The target is a DUF3144 domain-containing protein from Alphaproteobacteria, and the binder is a nanobody directed at a patch of helices and adjoining loops.

Target sequence: MASERLPRRKSGMSKSGGNRGQEKPAQNATLDINGFLKLAGTFIDVANKANQRVNATDLHKAFLWAASRYNAHVARVVLEVPDDEAFIAEMTKIYQDMLRQNLADPAIKPPA

Starting nanobody: EVQLVESGGGVVQPGGSLRLSCAASGFIFSLFSMYWYRQAAGIERELIASIFAAGNIKYVDSVKGRFTISRDNSENTMYLQMNSLRAEDTGLYYCAKGLVLASARIKNPSRFADVWGQGTLVTVSS

A model of the two together, with the target as the first chain:
């Protein structure tokens, strides 16, 4: 019952099936740093817009849930994950490192 | 632009040592798994060592105990320390950037790595 809230056929991880009539780069093209940061920024922009109506303390939980939902989708659709607990530990470690780095960023500080 | 540049190859006697470097630029290095491959004449490229974003490390059996992979995320550089070199270690060594976690495999294995370096030549001869 709760599992029916997300469309089961939604391919949030692009399978690139929509570009048949157009020549495109190889599907293995990687984002450079500017492309990566721009993409991450668009997610932050969505959260900042929502913050006009929703407290940040609810928003950061919703963000974490959404990220975990998409990572689970990737694990089941794009990857083969023989041991879920090993996958969880690895993803958590990567997140911990990113969070530590961001918490150390002096640009992120409380208002005066 | 994403770039990987290998260095440190050369000619060495059996039993000798070499240290390879892979300088990376154009991406957030710490978020990606990195790989060393080697290619001997007439053979397909072989994955020999992996270091994942979370720090996990894997080796193929033929290099285990002799080679050490490491990374320095502050320098955007991956290393391969090669000890006790043998004639069969001769080949072109490539670094590669990928997305695969230690706990996962890509369902389409032709996408193990999505960016490659130019390679550095290692020759082990007496």
């Amino acid at each position: 019952m709760a599992s029916e809230r997300l469309p089961r056929r939604k391919s949030g991880m692009s399978k690139s099936g929509g570009n048949r009539g157009q020549e495109k780069p190889a599907q293995n093209a990687t984002l450079d740093i500017n492309g990566f940061l721009k993409l991450a920024g668009t997610f932050i922009d969505v959260a900042n817009k929502a913050n006009q109506r929703v407290n940040a303390t609810d928003l950061h939980k919703a963000f974490l849930w959404a990220a975990s939902r998409y990572n689970a989708h990737v694990a089941r659709v794009v990857l083969e994950v023989p041991d879920d607990e090993a996958f969880i530990a690895e993803m958590t470690k990567i997140y911990q490192d990113m969070l530590r780095q961001n918490l150390a960023d002096p640009a992120i500080k409380p208002p005066a | 632009e994403v770039q990987l540049v290998e260095s440190g190859g050369g000619v060495v006697q059996p039993g000798g040592s070499l240290r390879l470097s892979c300088a990376a630029s154009g991406f957030i290095f710490s978020l990606f798994s990195m790989y060393w491959y080697r290619q001997a004449a007439g053979i397909e490229r072989e994955l020999i060592a992996s270091i994942f974003a979370a720090g996990n490390i894997k080796y193929v059996d033929s290099v285990k105990g002799r080679f050490t992979i490491s990374r320095d995320n502050s320098e955007n550089t991956m290393y391969l320390q090669m000890n006790s070199l043998r004639a069969e270690d001769t080949g072109l060594y490539y670094c590669a950037k990928g997305l695969v976690l230690a706990s996962a495999r890509i369902k389409n294995p032709s996408r193990f790595a999505d960016v490659w370096g130019q390679g550095t030549l290692v020759t082990v001869s007496s």

The target site has a hydrophobic surface, including Ile33, Phe36, Leu79, Phe87, Ile94 and Met98, along with polar residues such as Thr30, Glu80 and Glu90. Numbering runs sequentially along each chain and follows no antibody scheme. All structures and outcomes here are computed, and only experiments could confirm them.

## Round 1: Two arginines

The starting nanobody, our current lead, receives Arg105Asn/Arg111Gln in CDR3. Arg105 makes a salt bridge and a backbone hydrogen bond with target Glu80, while Arg111 hydrogen-bonds to target Asn28.

The variant is a poorer predicted binder, with no reliable placement on the target. Losing the charge pair may matter, though the two substitutions cannot be separated.

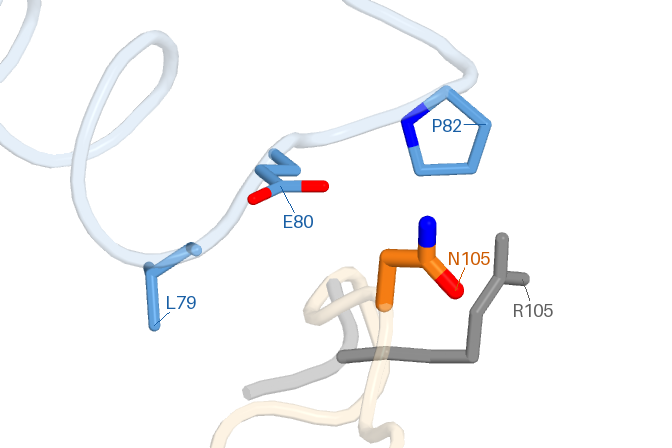
Arg105Asn beside target Leu79, Glu80 and Pro82, with the old side chain gray, the new one orange and target residues blue. These views use one predicted model apiece and draw its polar contacts as dashes; the text counts only contacts that most of the models share.

## Round 2: Positions 101 and 102

Leu101His/Ala102Asn alters two CDR3 neighbours. Leu101 rests against target Phe87, Glu90 and Met91, and the Ala102 backbone hydrogen-bonds to that glutamate.

This pair is expected to reduce affinity, and its binding geometry is uncertain. A polar histidine plausibly suits the greasy patch less well than leucine.

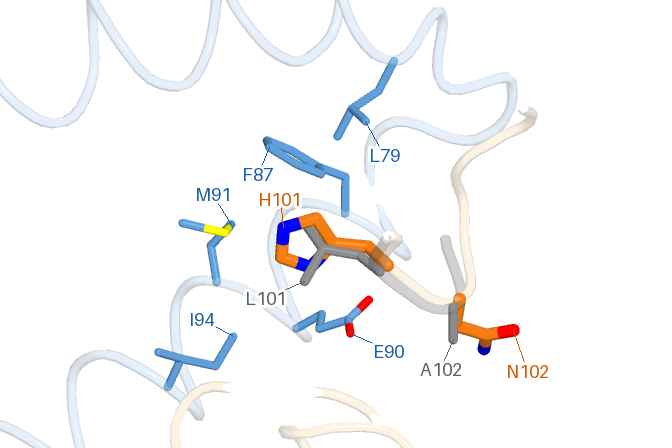
Leu101His/Ala102Asn near target Phe87, Glu90 and Met91.

## Round 3: Tyrosine at 107

Lys107Tyr replaces a CDR3 lysine that lies along target residues 77 to 80 and hydrogen-bonds to the backbone of target Arg76 and Val78.

It comes out behind in the prediction, without a dependable pose. A rigid ring may be unable to follow the target backbone as a flexible, charged chain can.

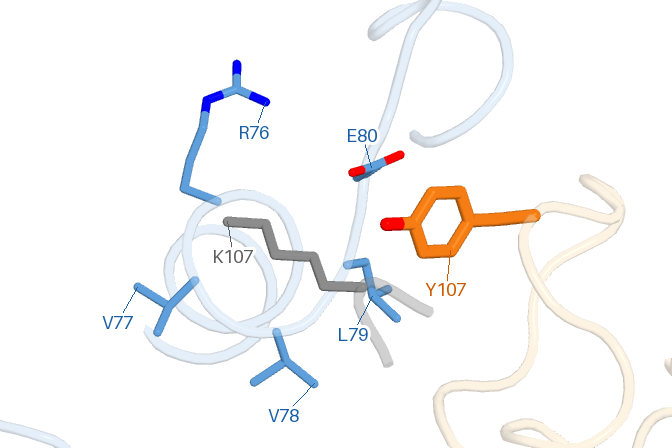
Lys107Tyr overlaid on the earlier pose, beside target Arg76 through Glu80.

## Round 4: Tryptophan at 53

In CDR2, Ala53Trp enlarges a residue whose methyl group touches target Ile94.

The result is expected to be a weaker binder and cannot be placed with confidence. There is probably too little room for an indole against this helix.

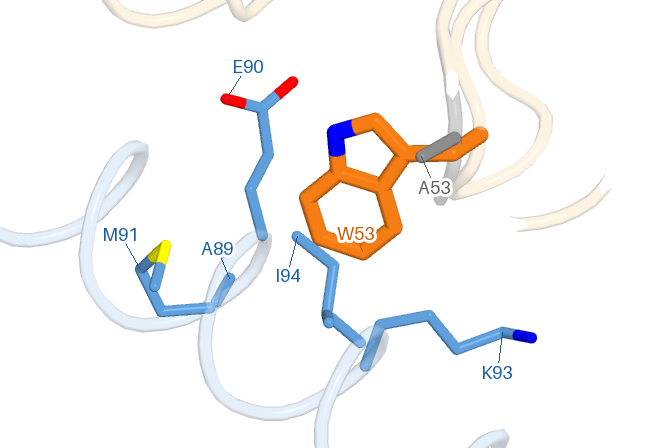
Ala53Trp near target Glu90, Lys93 and Ile94.

## Round 5: Tryptophan at 99

Leu99Trp changes a CDR3 residue with no consistent target contact.

The modelled interface improves, making this the current lead. Trp99 only grazes target Leu79, while binder Arg105 and Asp114 gain packing against target Glu80 and Thr30, respectively. Binder Lys107 loses its hydrogen bonds to the target backbone and its contact with Leu79. The benefit may therefore come from a resettling of the loop.

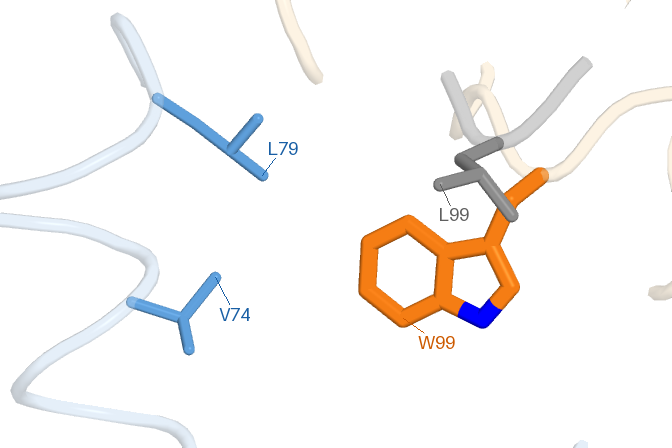
Leu99Trp with target Val74 and Leu79.

## Round 6: Positions 53, 99 and 111

Next comes Ala53Phe/Trp99Phe/Arg111Gly. Ala53 contacts target Ile94, Trp99 brushes target Leu79, and Arg111 now lacks a stable partner.

The variant falls far behind in the prediction, with no trustworthy pose. Crowding at 53 would echo round 4, but the other substitutions could contribute.

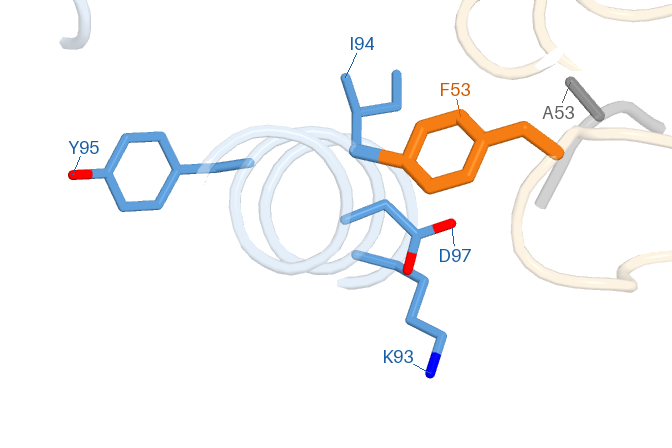
Ala53Phe beside target Lys93, Ile94 and Asp97.

## Round 7: Proline and aspartate

Ala53Pro/Arg111Asp revisits the alanine on target Ile94 and the unengaged CDR3 arginine.

The pair is expected to enhance affinity and is carried forward. Pro53 keeps the Ile94 contact, and Asp111 remains unengaged. Binder Trp99 gains packing on target Val78, and binder Leu101 on target Leu79. The backbone bond from binder Arg105 moves from target Glu80 to Leu79, while binder Ser30 and Asp114 lose their contacts with target Gln101 and Thr30. Compact proline may stiffen CDR2 without crowding it, although the charge reversal could equally be responsible.

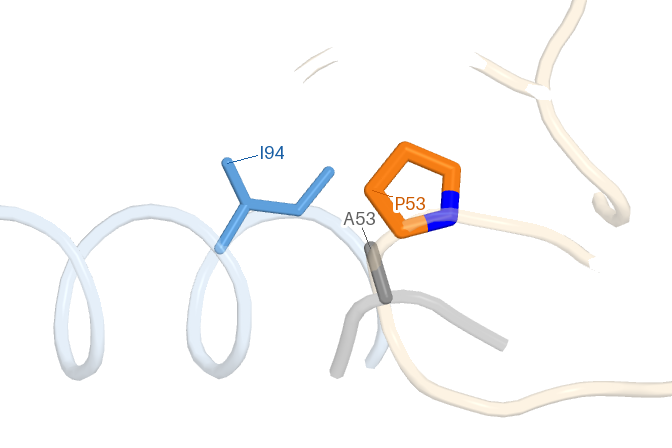
Ala53Pro against target Ile94.

## Round 8: Positions 26, 31 and 102

Gly26Phe/Leu31Val/Ala102Asn brings in CDR1. Gly26 shares a backbone hydrogen bond with target Ile33, Leu31 sits on target Phe36 and Met98, and the Ala102 backbone bonds to target Glu90.

This is a much poorer predicted binder, and its placement is unresolved. Replacing glycine may distort the loop, and valine may fall short of the hydrophobic patch, but neither is tested alone.

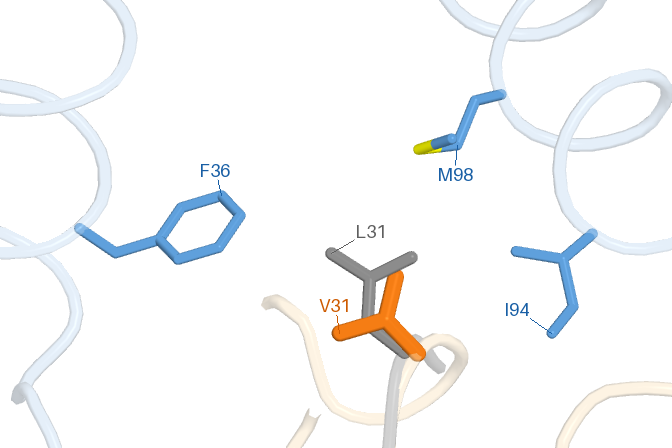
Leu31Val superimposed on the earlier pose, with target Phe36, Ile94 and Met98.

## Round 9: Positions 28, 107 and 112

The substitutions are Ile28Met/Lys107Arg/Phe112Leu. In CDR1, Ile28 contacts target Ile33 and Phe36. In CDR3, Lys107 now forms a salt bridge with target Glu80, and Phe112 has no persistent contact.

The combination comes out ahead in the prediction and becomes the current lead. Met28 keeps the same partners, and Leu112 stays off the target. Arg107 retains the salt bridge and adds a hydrogen bond to the backbone of target Val78. Binder Arg105 also gains a salt bridge to Glu80, while binder Leu101 loses target Met91. Better polar anchoring is a plausible explanation, though no single substitution can be credited.

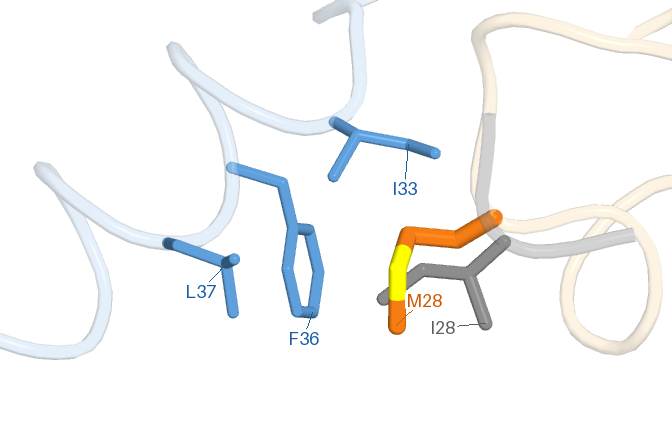
Ile28Met among target Ile33, Phe36 and Leu37.

## Round 10: Two alanines

Ala54Val/Ala102Ser enlarges two small residues. Ala54 in CDR2 lies against target Glu90 and Lys93, and Ala102 bonds to Glu90 through its backbone.

The modelled interface deteriorates sharply. Yet both residues keep their contacts, Ser102 adds a hydrogen bond to Glu90, and packing is gained elsewhere. Binder Arg105 does lose its salt bridge to target Glu80, but the contacts do not readily explain so large a drop.

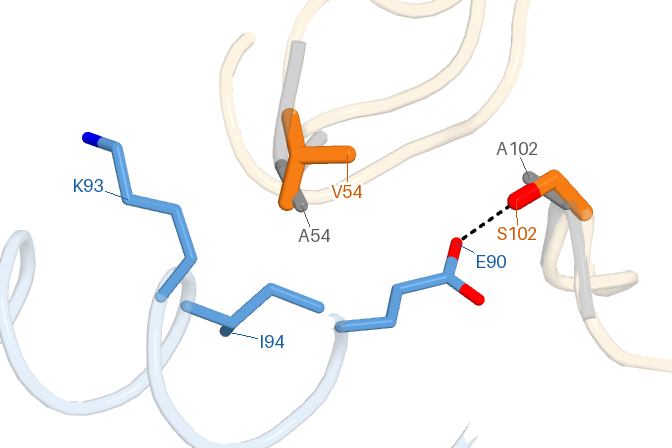
Ala54Val/Ala102Ser with target Glu90, Lys93 and Ile94.

## Round 11: Phenylalanine at 99

Trp99Phe, now on its own, shrinks a ring that leans on target Leu79 in the current lead.

The substitution is expected to reduce affinity. The pose shifts, leaving Phe99 just skimming target Lys24, while binder Val100 meets target Leu79 and binder Leu101 regains target Met91. The larger indole may help set the orientation of CDR3.

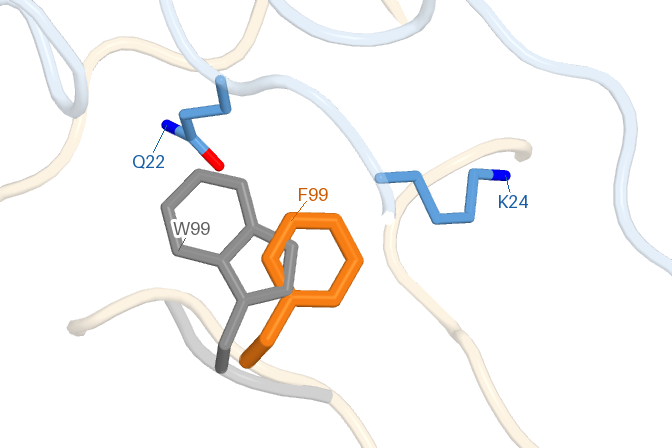
Trp99Phe near target Gln22 and Lys24, with the old binder overlaid on the new pose.

## Round 12: Threonine at 100

Val100Thr swaps a methyl for a hydroxyl at a CDR3 position without a regular target partner.

The variant is a better predicted binder and takes over as the current lead. Thr100 makes only glancing contact with target Leu79, so the contacts leave the gain unexplained.

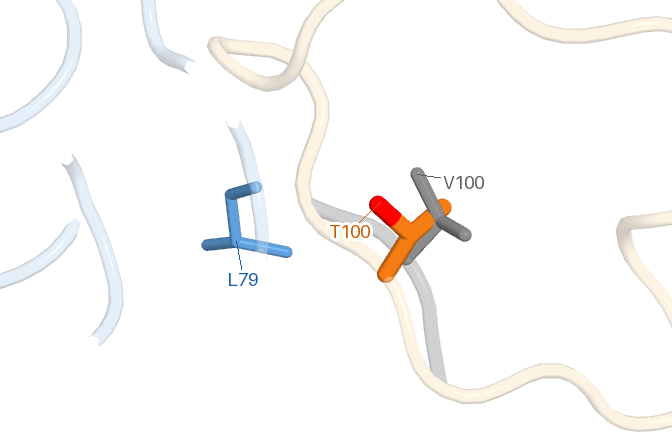
Val100Thr beside target Leu79.

## Round 13: Proline at 28

Met28Pro changes the CDR1 residue covering target Ile33 and Phe36.

Proline comes out behind in the prediction, although it touches both residues and binder Leu101 recovers target Met91. Its ring may constrain CDR1 awkwardly or fill the patch less fully.

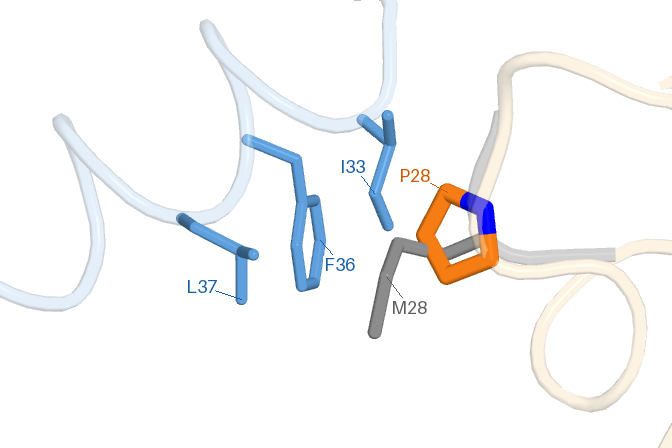
Met28Pro with target Ile33, Phe36 and Leu37.

## Round 14: Positions 28 and 53

Met28Ile/Pro53Phe replaces the methionine on target Ile33 and Phe36 and the proline on target Ile94.

This design is expected to be a much weaker binder, and no convincing pose emerges. Earlier leads accommodate Ile28, so suspicion falls mainly on another aromatic at 53.

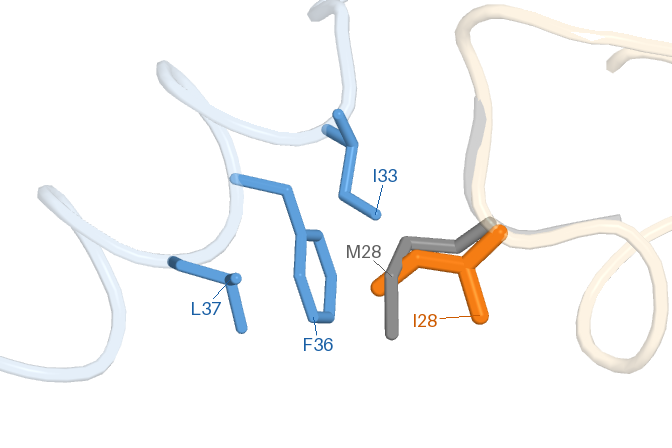
Met28Ile facing target Ile33, Phe36 and Leu37.

## Round 15: Polar residues in CDR3

Ser103Ala/Arg105Asn/Asp114Lys comes next. Ser103 touches target Ala86 and Phe87 and hydrogen-bonds to target Glu90 through both backbone and side chain. Arg105 engages target Glu80 and the Leu79 backbone, and Asp114 grazes target Thr30.

A large reduction in affinity is expected, with the binding mode left uncertain. Removing side-chain partners for both glutamates is a likely cause.

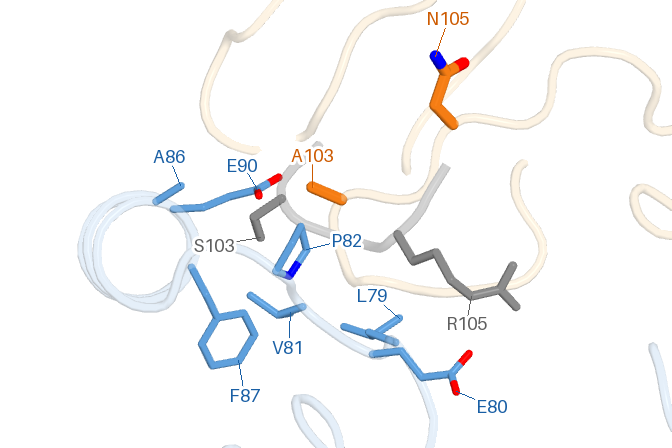
Ser103Ala/Arg105Asn overlaid on the earlier pose, near target Glu80, Phe87 and Glu90.

## Round 16: Glycine at 103

Ser103Gly isolates the serine that contacts target Ala86, Phe87 and Glu90.

The modelled interface deteriorates. Glycine preserves the backbone bond to Glu90 but loses the hydroxyl's bond and the packing, suggesting that this small side chain does useful work.

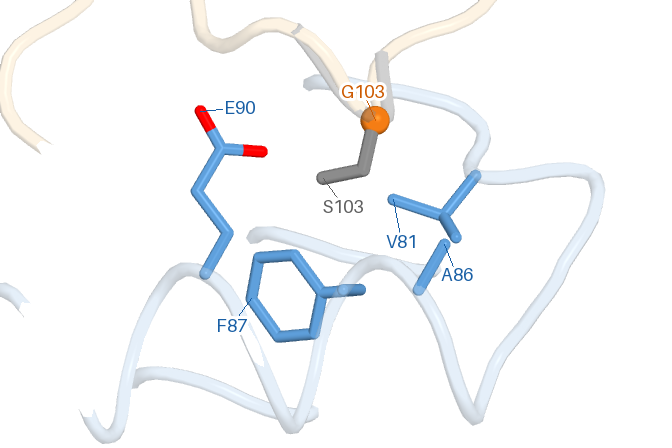
Ser103Gly beside target Ala86, Phe87 and Glu90.

## Round 17: Positions 28, 31 and 105

Met28Leu/Leu31Lys/Arg105Ala alters the CDR1 pair covering target Ile33, Phe36 and Met98, plus the arginine holding target Leu79 and Glu80.

The prediction puts this variant far behind, without a reliable pose. A charge on the hydrophobic patch and a missing salt bridge could both be costly.

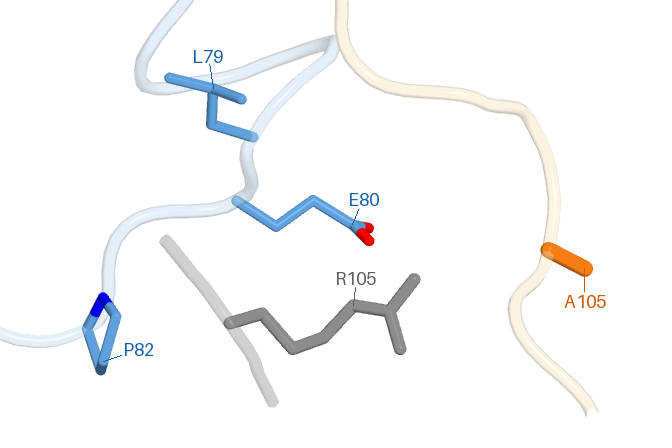
Arg105Ala superimposed on the earlier pose, with target Leu79, Glu80 and Pro82.

## Round 18: Positions 52, 107 and 115

In Phe52Arg/Arg107Lys/Val115Tyr, the outgoing Phe52 of CDR2 and Val115 of CDR3 lightly touch target Glu90 and Thr30, respectively. Arg107 hydrogen-bonds to the backbone of target Val78.

The result is a far poorer predicted binder whose contacts cannot be assigned confidently. Since earlier leads tolerate Lys107, the new charge at 52 or bulk at 115 may matter more.

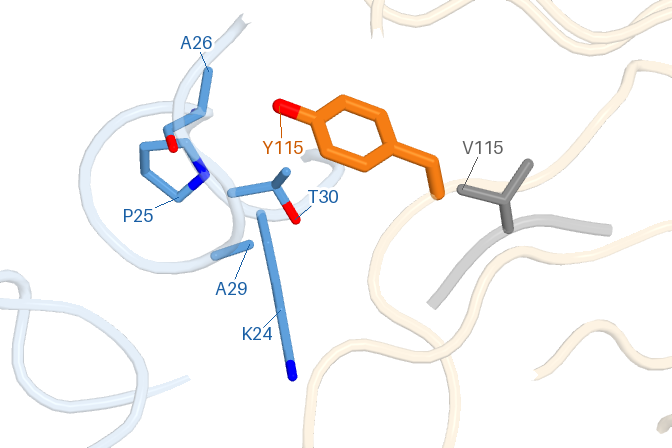
Val115Tyr near target Lys24, Ala29 and Thr30.

## What the target wants

The best design is the lead from round 12, carrying Ile28Met/Ala53Pro/Leu99Trp/Val100Thr/Lys107Arg/Arg111Asp/Phe112Leu. It is expected to be a much stronger binder than the starting nanobody, and its interface is confidently modelled.

Final sequence: EVQLVESGGGVVQPGGSLRLSCAASGFMFSLFSMYWYRQAAGIERELIASIFPAGNIKYVDSVKGRFTISRDNSENTMYLQMNSLRAEDTGLYYCAKGWTLASARIRNPSDLADVWGQGTLVTVSS

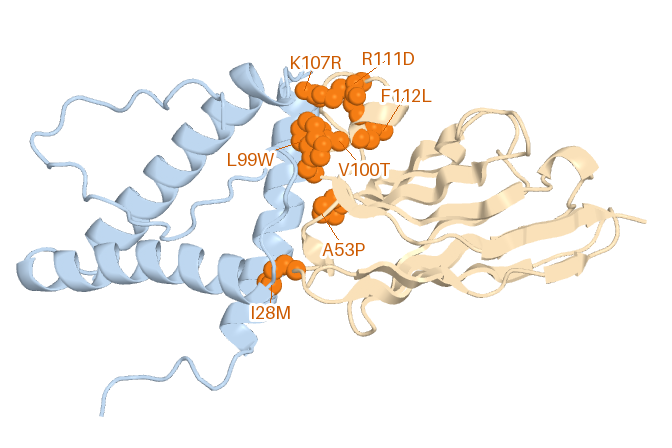
The final complex, with the target pale blue, the binder pale orange and side chains that differ from the start as orange spheres.

The predictions favor hydrophobic side chains at binder positions 28 and 31 over target Ile33, Phe36 and Met98, and leucine at 101 against target Leu79 and Phe87. Target Glu90 is best served by binder Ser103 and the Ala102 backbone, while binder arginines at 105 and 107 hold the target stretch from Val78 to Glu80. Binder Val2, Gly26 and Lys97 contact the region from target Thr30 to Ile33. Trp99 and Thr100 are the binder's only individually demonstrated gains in predicted affinity, despite their modest contacts.

The predictions also favor compact binder residues facing target Lys93 and Ile94, namely proline or alanine at 53 and alanine at 54. They argue against aromatics at 53, proline at 28, tyrosine at 107, and trimming Trp99 or Ser103. Replacing binder Leu31, Ala102 or Arg105 also looks unfavorable, though that evidence comes only from combined substitutions.